Q: The target is a HEAT repeat domain-containing protein from Burkholderiaceae.

Target sequence: MENEGEIRLARELYAKCAIDFWVVLNERGHKPANRISNKARSLLESWGERGKAVDLLYPLLSHEQEAVRLAAATGLLDYGAPAQAIAVLRDISKNPEGFMAVTARILLRKHGISSLEDGSVH

Starting minibinder: SELLKRLAKAIKKAIKDDTEENREKVLKEIDRIIDSGDEVDPEIKDIARVFKKFLKKNSGILEVIYKNVKILLSS

The predicted pose of the binder on its target:
């Protein structure tokens, strides 16, 4: 049974996990942060089994916090890698010194999405 | 790449057994990537520089670095 209230609460939980991961990693270390990451992954997989992963994550691609945008775009790579998820990764990847930017670059590289299309002008 | 495999192995050991010696080994393997000349493409060297910066600030980042290295090895 699905309703808009249920998916909205799940989306808020996914976003909270994305933010809390970094806070907990910095304050408590990697094991408790990994538990948060695992919770987010299980939530996404549950909604993905219902065919609703895109419905869950797509609104988060415009979230105000970079950690949430990165988590949403990362998750969507397994669910069709929609163009807006790729655009978010490209935008995050532009920070030359950010750790989230490094993760975005690695994900783009893995999926064969090079700067070639973006850099073909040069 | 053999350098990325060496780095992944060093990180795994440091996560399992968090000692100063094991952390220094991780930093050394990162430096080998940065200083590798033509063996490693420039994007990977830039990534390694960021890994070094954040590892020096926060040792808890090791597992996140490990996951990123595993993804690089899978591509």
């Amino acid at each position: 049974m699905e309703n808009e209230g249920e998916i909205r609460l799940a989306r808020e939980l996914y976003a909270k996990c994305a933010i809390d991961f970094w806070v907990v990693l910095n304050e408590r270390g990697h094991k408790p942060a990994n538990r948060i990451s695992n919770k987010a992954r299980s939530l996404l997989e549950s909604w993905g089994e219902r065919g609703k992963a895109v419905d869950l994550l797509y609104p988060l691609l415009s979230h105000e916090q970079e950690a949430v945008r990165l988590a949403a775009a990362t998750g969507l790579l397994d669910y069709g890698a929609p163009a807006q998820a790729i655009a978010v990764l490209r935008d995050i990847s532009k920070n030359p010194e950010g750790f989230m930017a490094v993760t975005a670059r690695i994900l783009l590289r893995k999926h064969g999405i090079s700067s070639l299309e973006d850099g073909s002008v040069h | 790449s053999e350098l990325l495999k060496r780095l992944a192995k060093a990180i795994k050991k440091a996560i399992k057994d968090d000692t100063e010696e094991n952390r220094e080994k991780v930093l050394k393997e990162i430096d080998r990537i940065i200083d590798s000349g033509d063996e490693v493409d420039p994007e990977i060297k830039d990534i390694a520089r960021v890994f070094k910066k954040f590892l020096k600030k926060n040792s808890g980042i090791l597992e996140v670095i490990y996951k990123n290295v595993k993804i690089l090895l899978s591509s």

A: All structures and effects here come from comparing computed models of the complex, not from measurement.

Q: What's the likely effect of E63Q in the binder?

A: Likely no real change in binding. E63, on binder helix 4, rests against the target's H30 and N34 and hydrogen-bonds to N34. Glutamine stays against both but loses that bond, so neither the bond nor the negative charge seems essential. The starting design remains the running best.

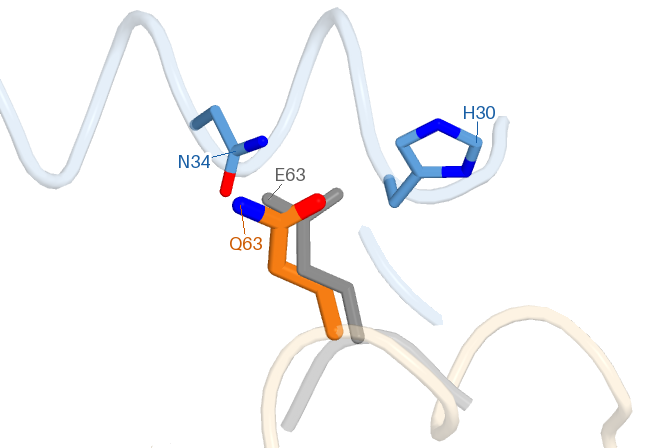
E63Q beside target H30 and N34, with the old side chain in gray, the new one in orange and target residues in blue. These views use one predicted model apiece and draw its polar contacts as dashes; the text follows the consensus of the predictions, so the two can differ.

Q: Compare the N68H mutant with the running best: which is predicted to bind more tightly?

A: The N68H mutant. Asparagine on binder helix 4 hydrogen-bonds to the target's T103 and touches I106. Histidine keeps the bond and lays its ring against F99, T103 and I106, although binder S75 loses contact with target K110. The ring probably helps by covering more of a largely nonpolar patch while still satisfying the threonine hydroxyl. N68H is carried forward.

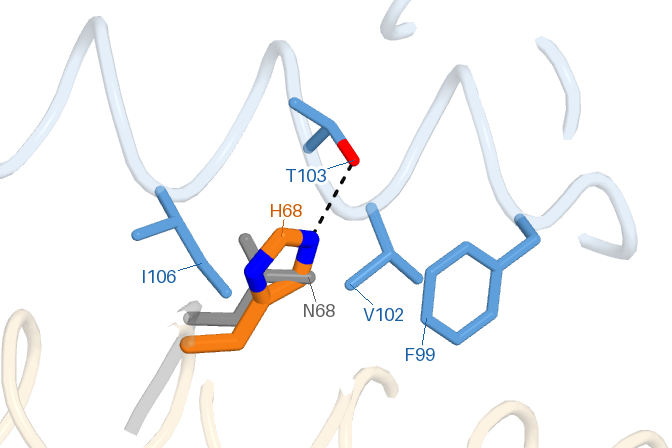
N68H with target F99, V102, T103 and I106.

Q: Does K53L weaken the interaction between binder and target?

A: No, the predicted interaction is essentially unaffected. K53, on binder helix 3, forms a salt bridge with the target's E97 and hydrogen-bonds to its backbone, whereas leucine only grazes it. Those polar links may add little because water competes for them. K53 stays.

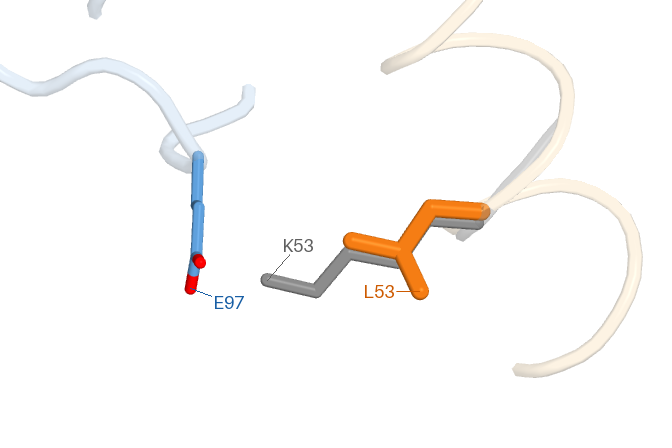
K53L next to target E97.

Q: Assume F54Y is introduced. Is binding predicted to drop?

A: No, it's predicted to stay level. F54, on binder helix 3, lies against the target's G98 and F99, and tyrosine keeps only the F99 contact. Either aromatic ring appears to serve, and the change is not kept.

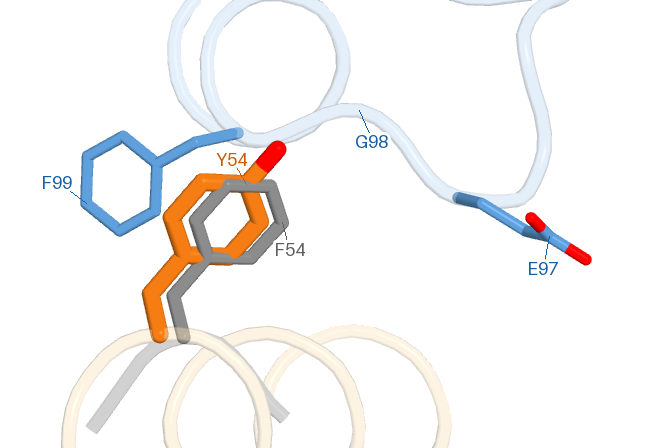
F54Y with target E97, G98 and F99.

Q: What's the likely effect of G60N?

A: Likely a gain in binding. G60, early in binder helix 4, hardly reaches the target's L25 and H30. Asparagine sits against L25 and G29 and hydrogen-bonds to the L25 backbone. Its amide plausibly adds an anchor where a target helix gives way to a loop. G60N joins N68H in the running best.

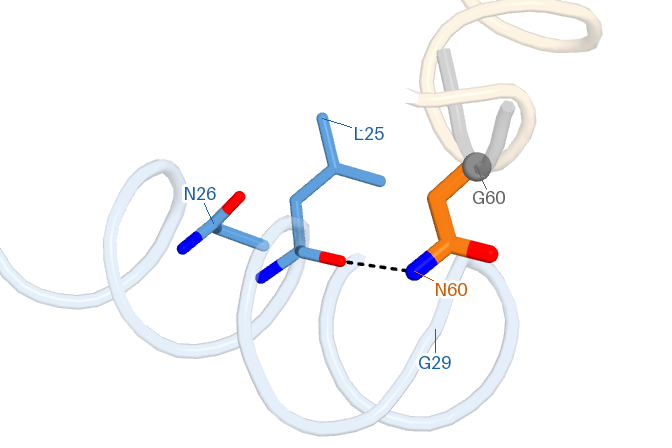
G60N beside target L25, N26 and G29.

Q: Which is expected to bind more tightly, the V64Q mutant or the running best?

A: The V64Q mutant. Valine on binder helix 4 touches the target's F21, L25 and F99, and glutamine keeps F21 and F99. Binder N60 also stops resting against L25, and binder E63 loses a hydrogen bond to target H30. Since contacts are only lost, they don't explain the gain. V64Q is carried forward with G60N/N68H.

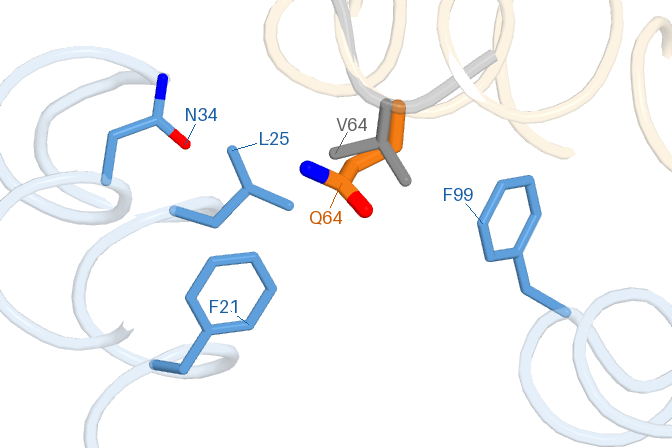
V64Q among target F21, L25, N34 and F99.

Q: On this new background, does F54Y weaken the interaction?

A: No, the modelled interaction is again about the same. This time the binder's tyrosine keeps contact with both target G98 and F99 and adds a hydrogen bond to the F99 backbone. That bond may only repay the cost of taking the hydroxyl out of water. F54 stays.

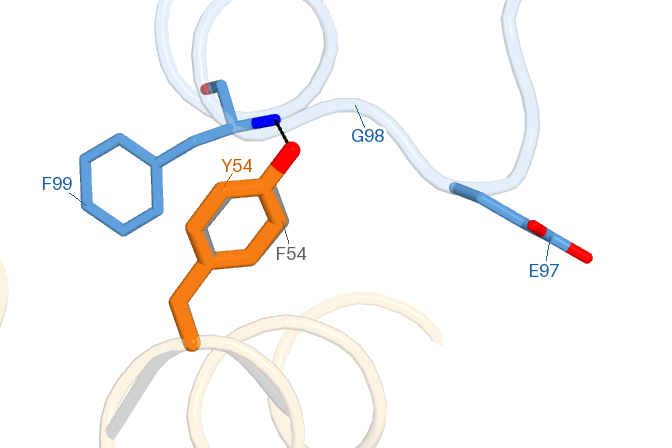
F54Y alongside target E97, G98 and F99.

Q: With I47V, is binding predicted to drop?

A: No, it's predicted to hold steady. I47, on binder helix 3, spans the target's V102 and I106, while the shorter valine reaches only V102. A somewhat smaller nonpolar side chain seems sufficient, but the running best keeps isoleucine.

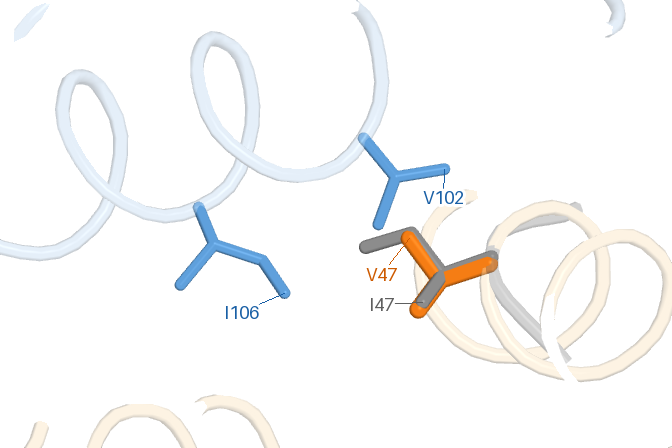
I47V facing target V102 and I106.

Q: What is I15Q likely to do?

A: Likely very little to binding. I15, on binder helix 1, only brushes the target's H30, and glutamine makes no lasting contact with the target. Binder E63 also loses its hydrogen bond to target N34. Position 15 appears peripheral, and the change is not kept.

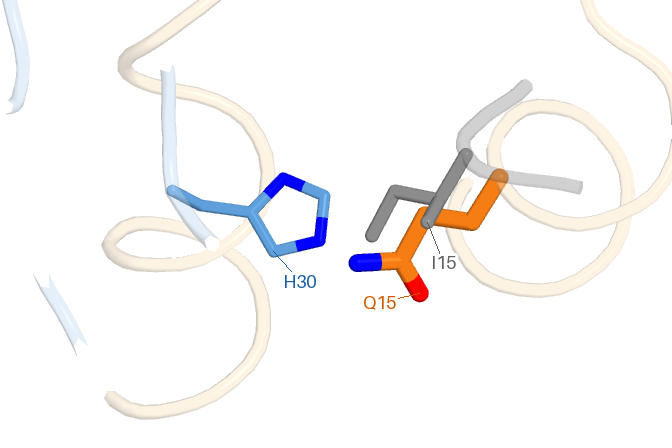
I15Q shown with target H30.

Q: Between the N60D mutant and the running best, which is predicted to bind more tightly?

A: The running best. There, binder N60 hydrogen-bonds to the backbone of target L25 and N26 and touches G29. Aspartate still touches G29 but switches to H30, resting against it and bonding to its backbone and side chain. Binder N58 and K67 lose their hydrogen bonds to target N26 and N34 respectively, and binder E63 leaves H30. A likely reason is that asparagine can donate hydrogen bonds to backbone carbonyls, while charged aspartate cannot. N60 stays.

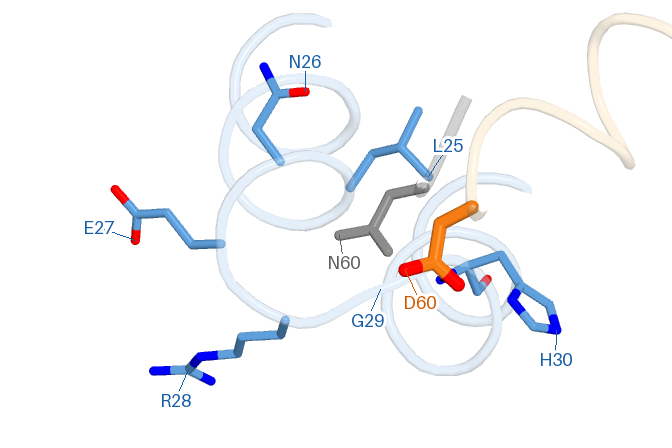
N60D with target L25, N26, E27, R28, G29 and H30.

Q: Does I44Q weaken the interaction?

A: No, predicted binding is much the same. Isoleucine and glutamine at this spot on binder helix 3 both lie against the target's R109, so that contact apparently doesn't need a fully nonpolar partner. I44 is retained.

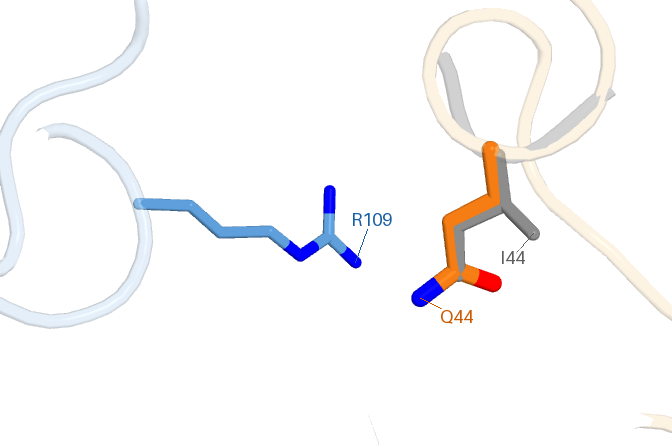
I44Q next to target R109.

Q: Suppose E63S is introduced. Is binding expected to fall?

A: No, it's expected to stay level. Serine still touches the target's H30 but gives up the hydrogen bond to N34, and binder K67 loses its own bond to N34 as well. Together with E63Q, this suggests that bonding to N34 contributes little. The running best is unchanged.

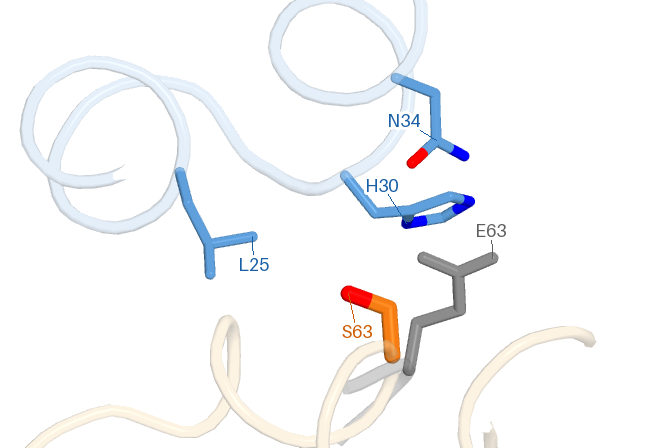
E63S with target L25, H30 and N34.

Q: What's the likely effect of I61R?

A: Likely a large loss in binding. I61, on binder helix 4, presses against the target's F99. Arginine keeps that contact, reaches W22 and L25 and hydrogen-bonds to N26. Binder Q64 gains contact with L25, while binder F54 loses target G98 and binder E63 loses its bond to target N34. The added contacts probably cannot pay for putting a long, charged side chain among nonpolar ones. I61 stays.

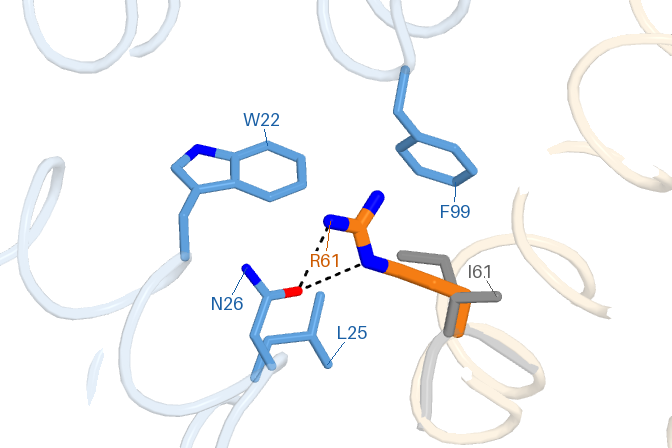
I61R among target W22, L25, N26 and F99.

Q: Compare the L72D mutant with the running best: which binds more tightly in the predictions?

A: The running best, by a wide margin. L72, on binder helix 4, sits against the target's I106. Aspartate trades this for a salt bridge with target R109, which binder E43 now also leans against. The new charge pair seems a poor substitute for nonpolar cover on I106, and aspartate is also less favorable in a helix. Leucine is kept.

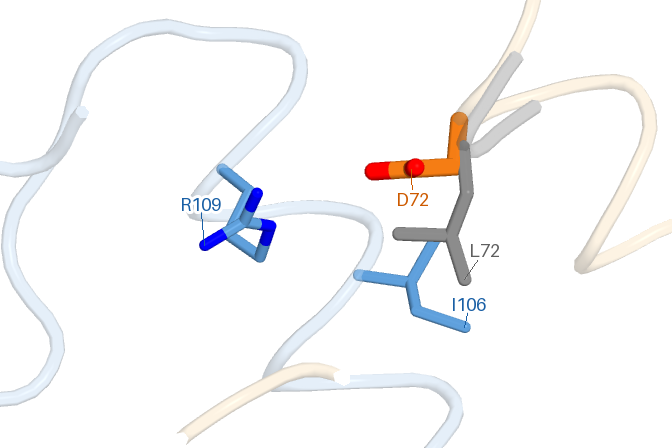
L72D beside target I106 and R109.

Q: Does N60G weaken the interaction?

A: Yes, it's predicted to weaken it. Going back to glycine removes the hydrogen bonds to the backbone of target L25 and N26 and the contact with G29, leaving only a faint touch on L25 and H30. Binder N58 also loses its bond to the N26 backbone. As with G60N and N60D, the result points to the value of the amide, so N60 stays.

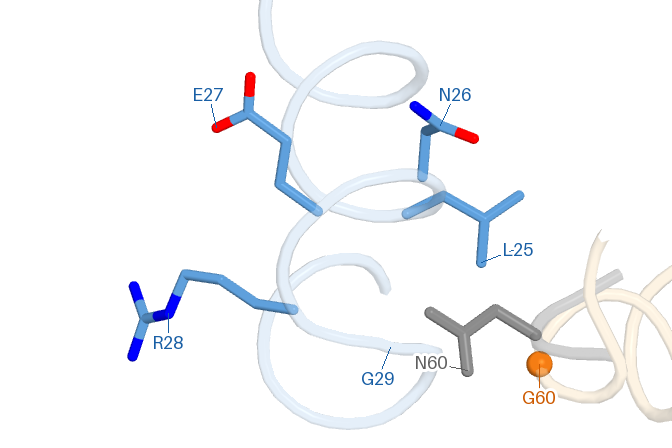
N60G with target L25, N26, E27, R28 and G29.

Q: If F51Y is introduced, is binding predicted to drop?

A: No, it's predicted to stay about the same. Either ring on binder helix 3 meets the target's F99 and V102. Elsewhere, binder Q64 picks up target L25 and binder I47 loses target I106. The hydroxyl appears tolerated without being useful, and F51 remains.

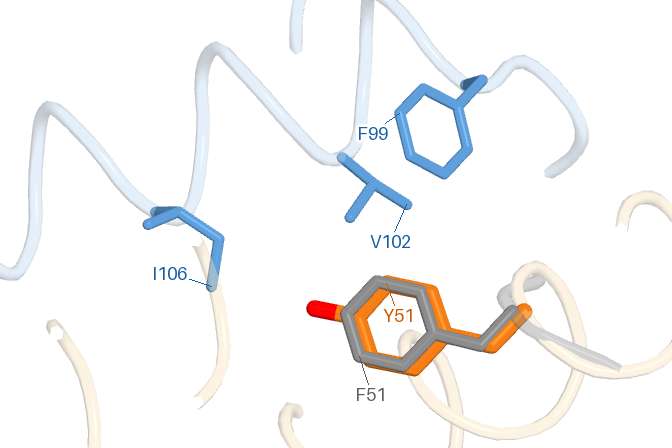
F51Y facing target F99, V102 and I106.

Q: What effect is expected from E43S?

A: Likely no real change in binding. E43, on binder helix 3, forms a salt bridge with the target's R109, which serine scarcely reaches. The bridge may be dispensable because binder D41 also pairs with R109. The change is not carried forward.

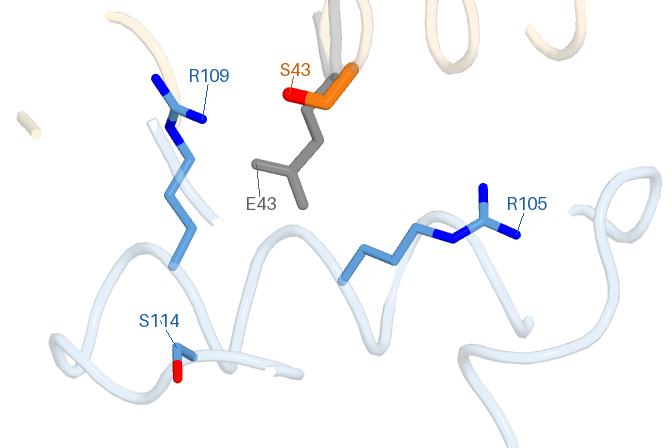
E43S with target R105, R109 and S114.

Q: Which is predicted to bind more tightly, the I47K mutant or the running best?

A: The running best, by far. Binder I47 lies against the target's V102 and I106. With lysine, the binder cannot be placed reliably on the target, so its new contacts are unknown. Since valine is tolerated here, the likely problem is bringing a charge to this nonpolar patch. I47 stays.

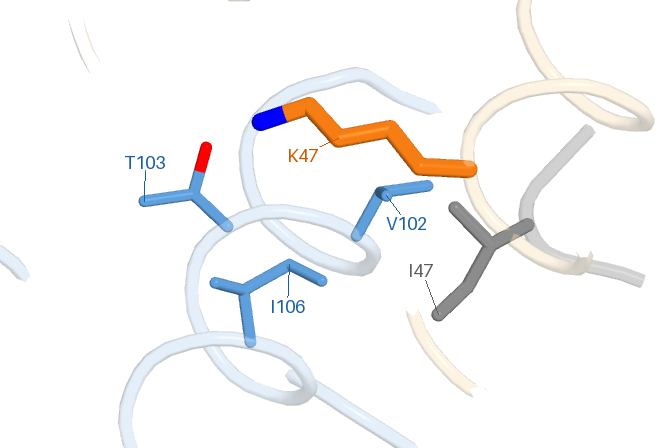
I47K shown with target V102, T103 and I106.

Q: Does I65G weaken the interaction?

A: Yes, predicted binding is much weaker. I65, on binder helix 4, rests on the target's F99, and glycine all but loses that contact. Binder F51 also parts from target V102, and binder K53 and K67 lose hydrogen bonds to the target's E97 backbone and N34 respectively. Glycine probably leaves a cavity and loosens the helix, which would account for the wider disturbance. I65 stays.

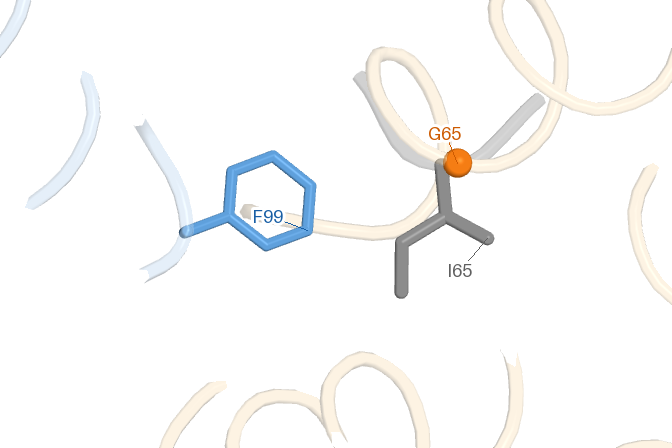
I65G next to target F99.

Q: Which design is best overall?

A: The one carrying G60N/V64Q/N68H. It is predicted to bind far better than the starting design, and its interface is modelled with confidence.

Final sequence: SELLKRLAKAIKKAIKDDTEENREKVLKEIDRIIDSGDEVDPEIKDIARVFKKFLKKNSNILEQIYKHVKILLSS

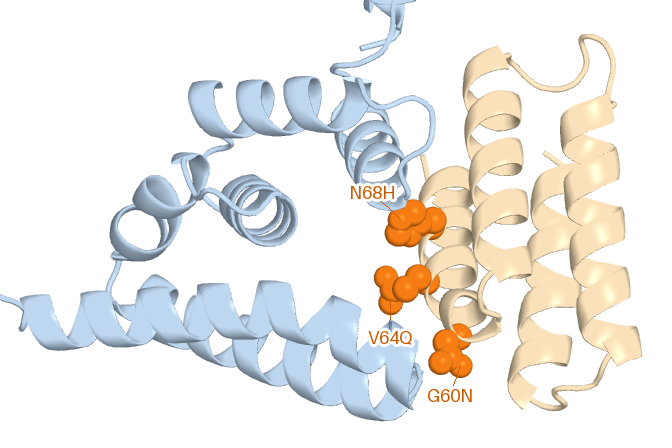
The final complex, with the target in pale blue, the binder in pale orange and the G60N/V64Q/N68H side chains as orange spheres.

Q: What does this target want from a binder?

A: The predictions favor nonpolar cover over the target's F99, V102 and I106, supplied by binder helices 3 and 4. That means aliphatic side chains at binder positions 47, 61, 65 and 72, with valine sufficient at 47. Phenylalanine and tyrosine serve about equally at 51 and 54.

Around that core, they favor particular polar binder residues. Histidine at 68 combines ring contact with a hydrogen bond to target T103, and asparagine at 60 bonds to the backbone of target L25 and N26. Glutamine is preferred to valine at 64, for unclear reasons. Binder positions 15, 43, 44, 53 and 63 tolerate the individual changes tried, even when a salt bridge or hydrogen bond is lost.

The predictions argue against lysine at 47, arginine at 61, aspartate at 72, glycine at 65, and aspartate or glycine at 60. Above all, they favor keeping the nonpolar core filled and uncharged, even where a charged residue offers a new hydrogen bond or salt bridge.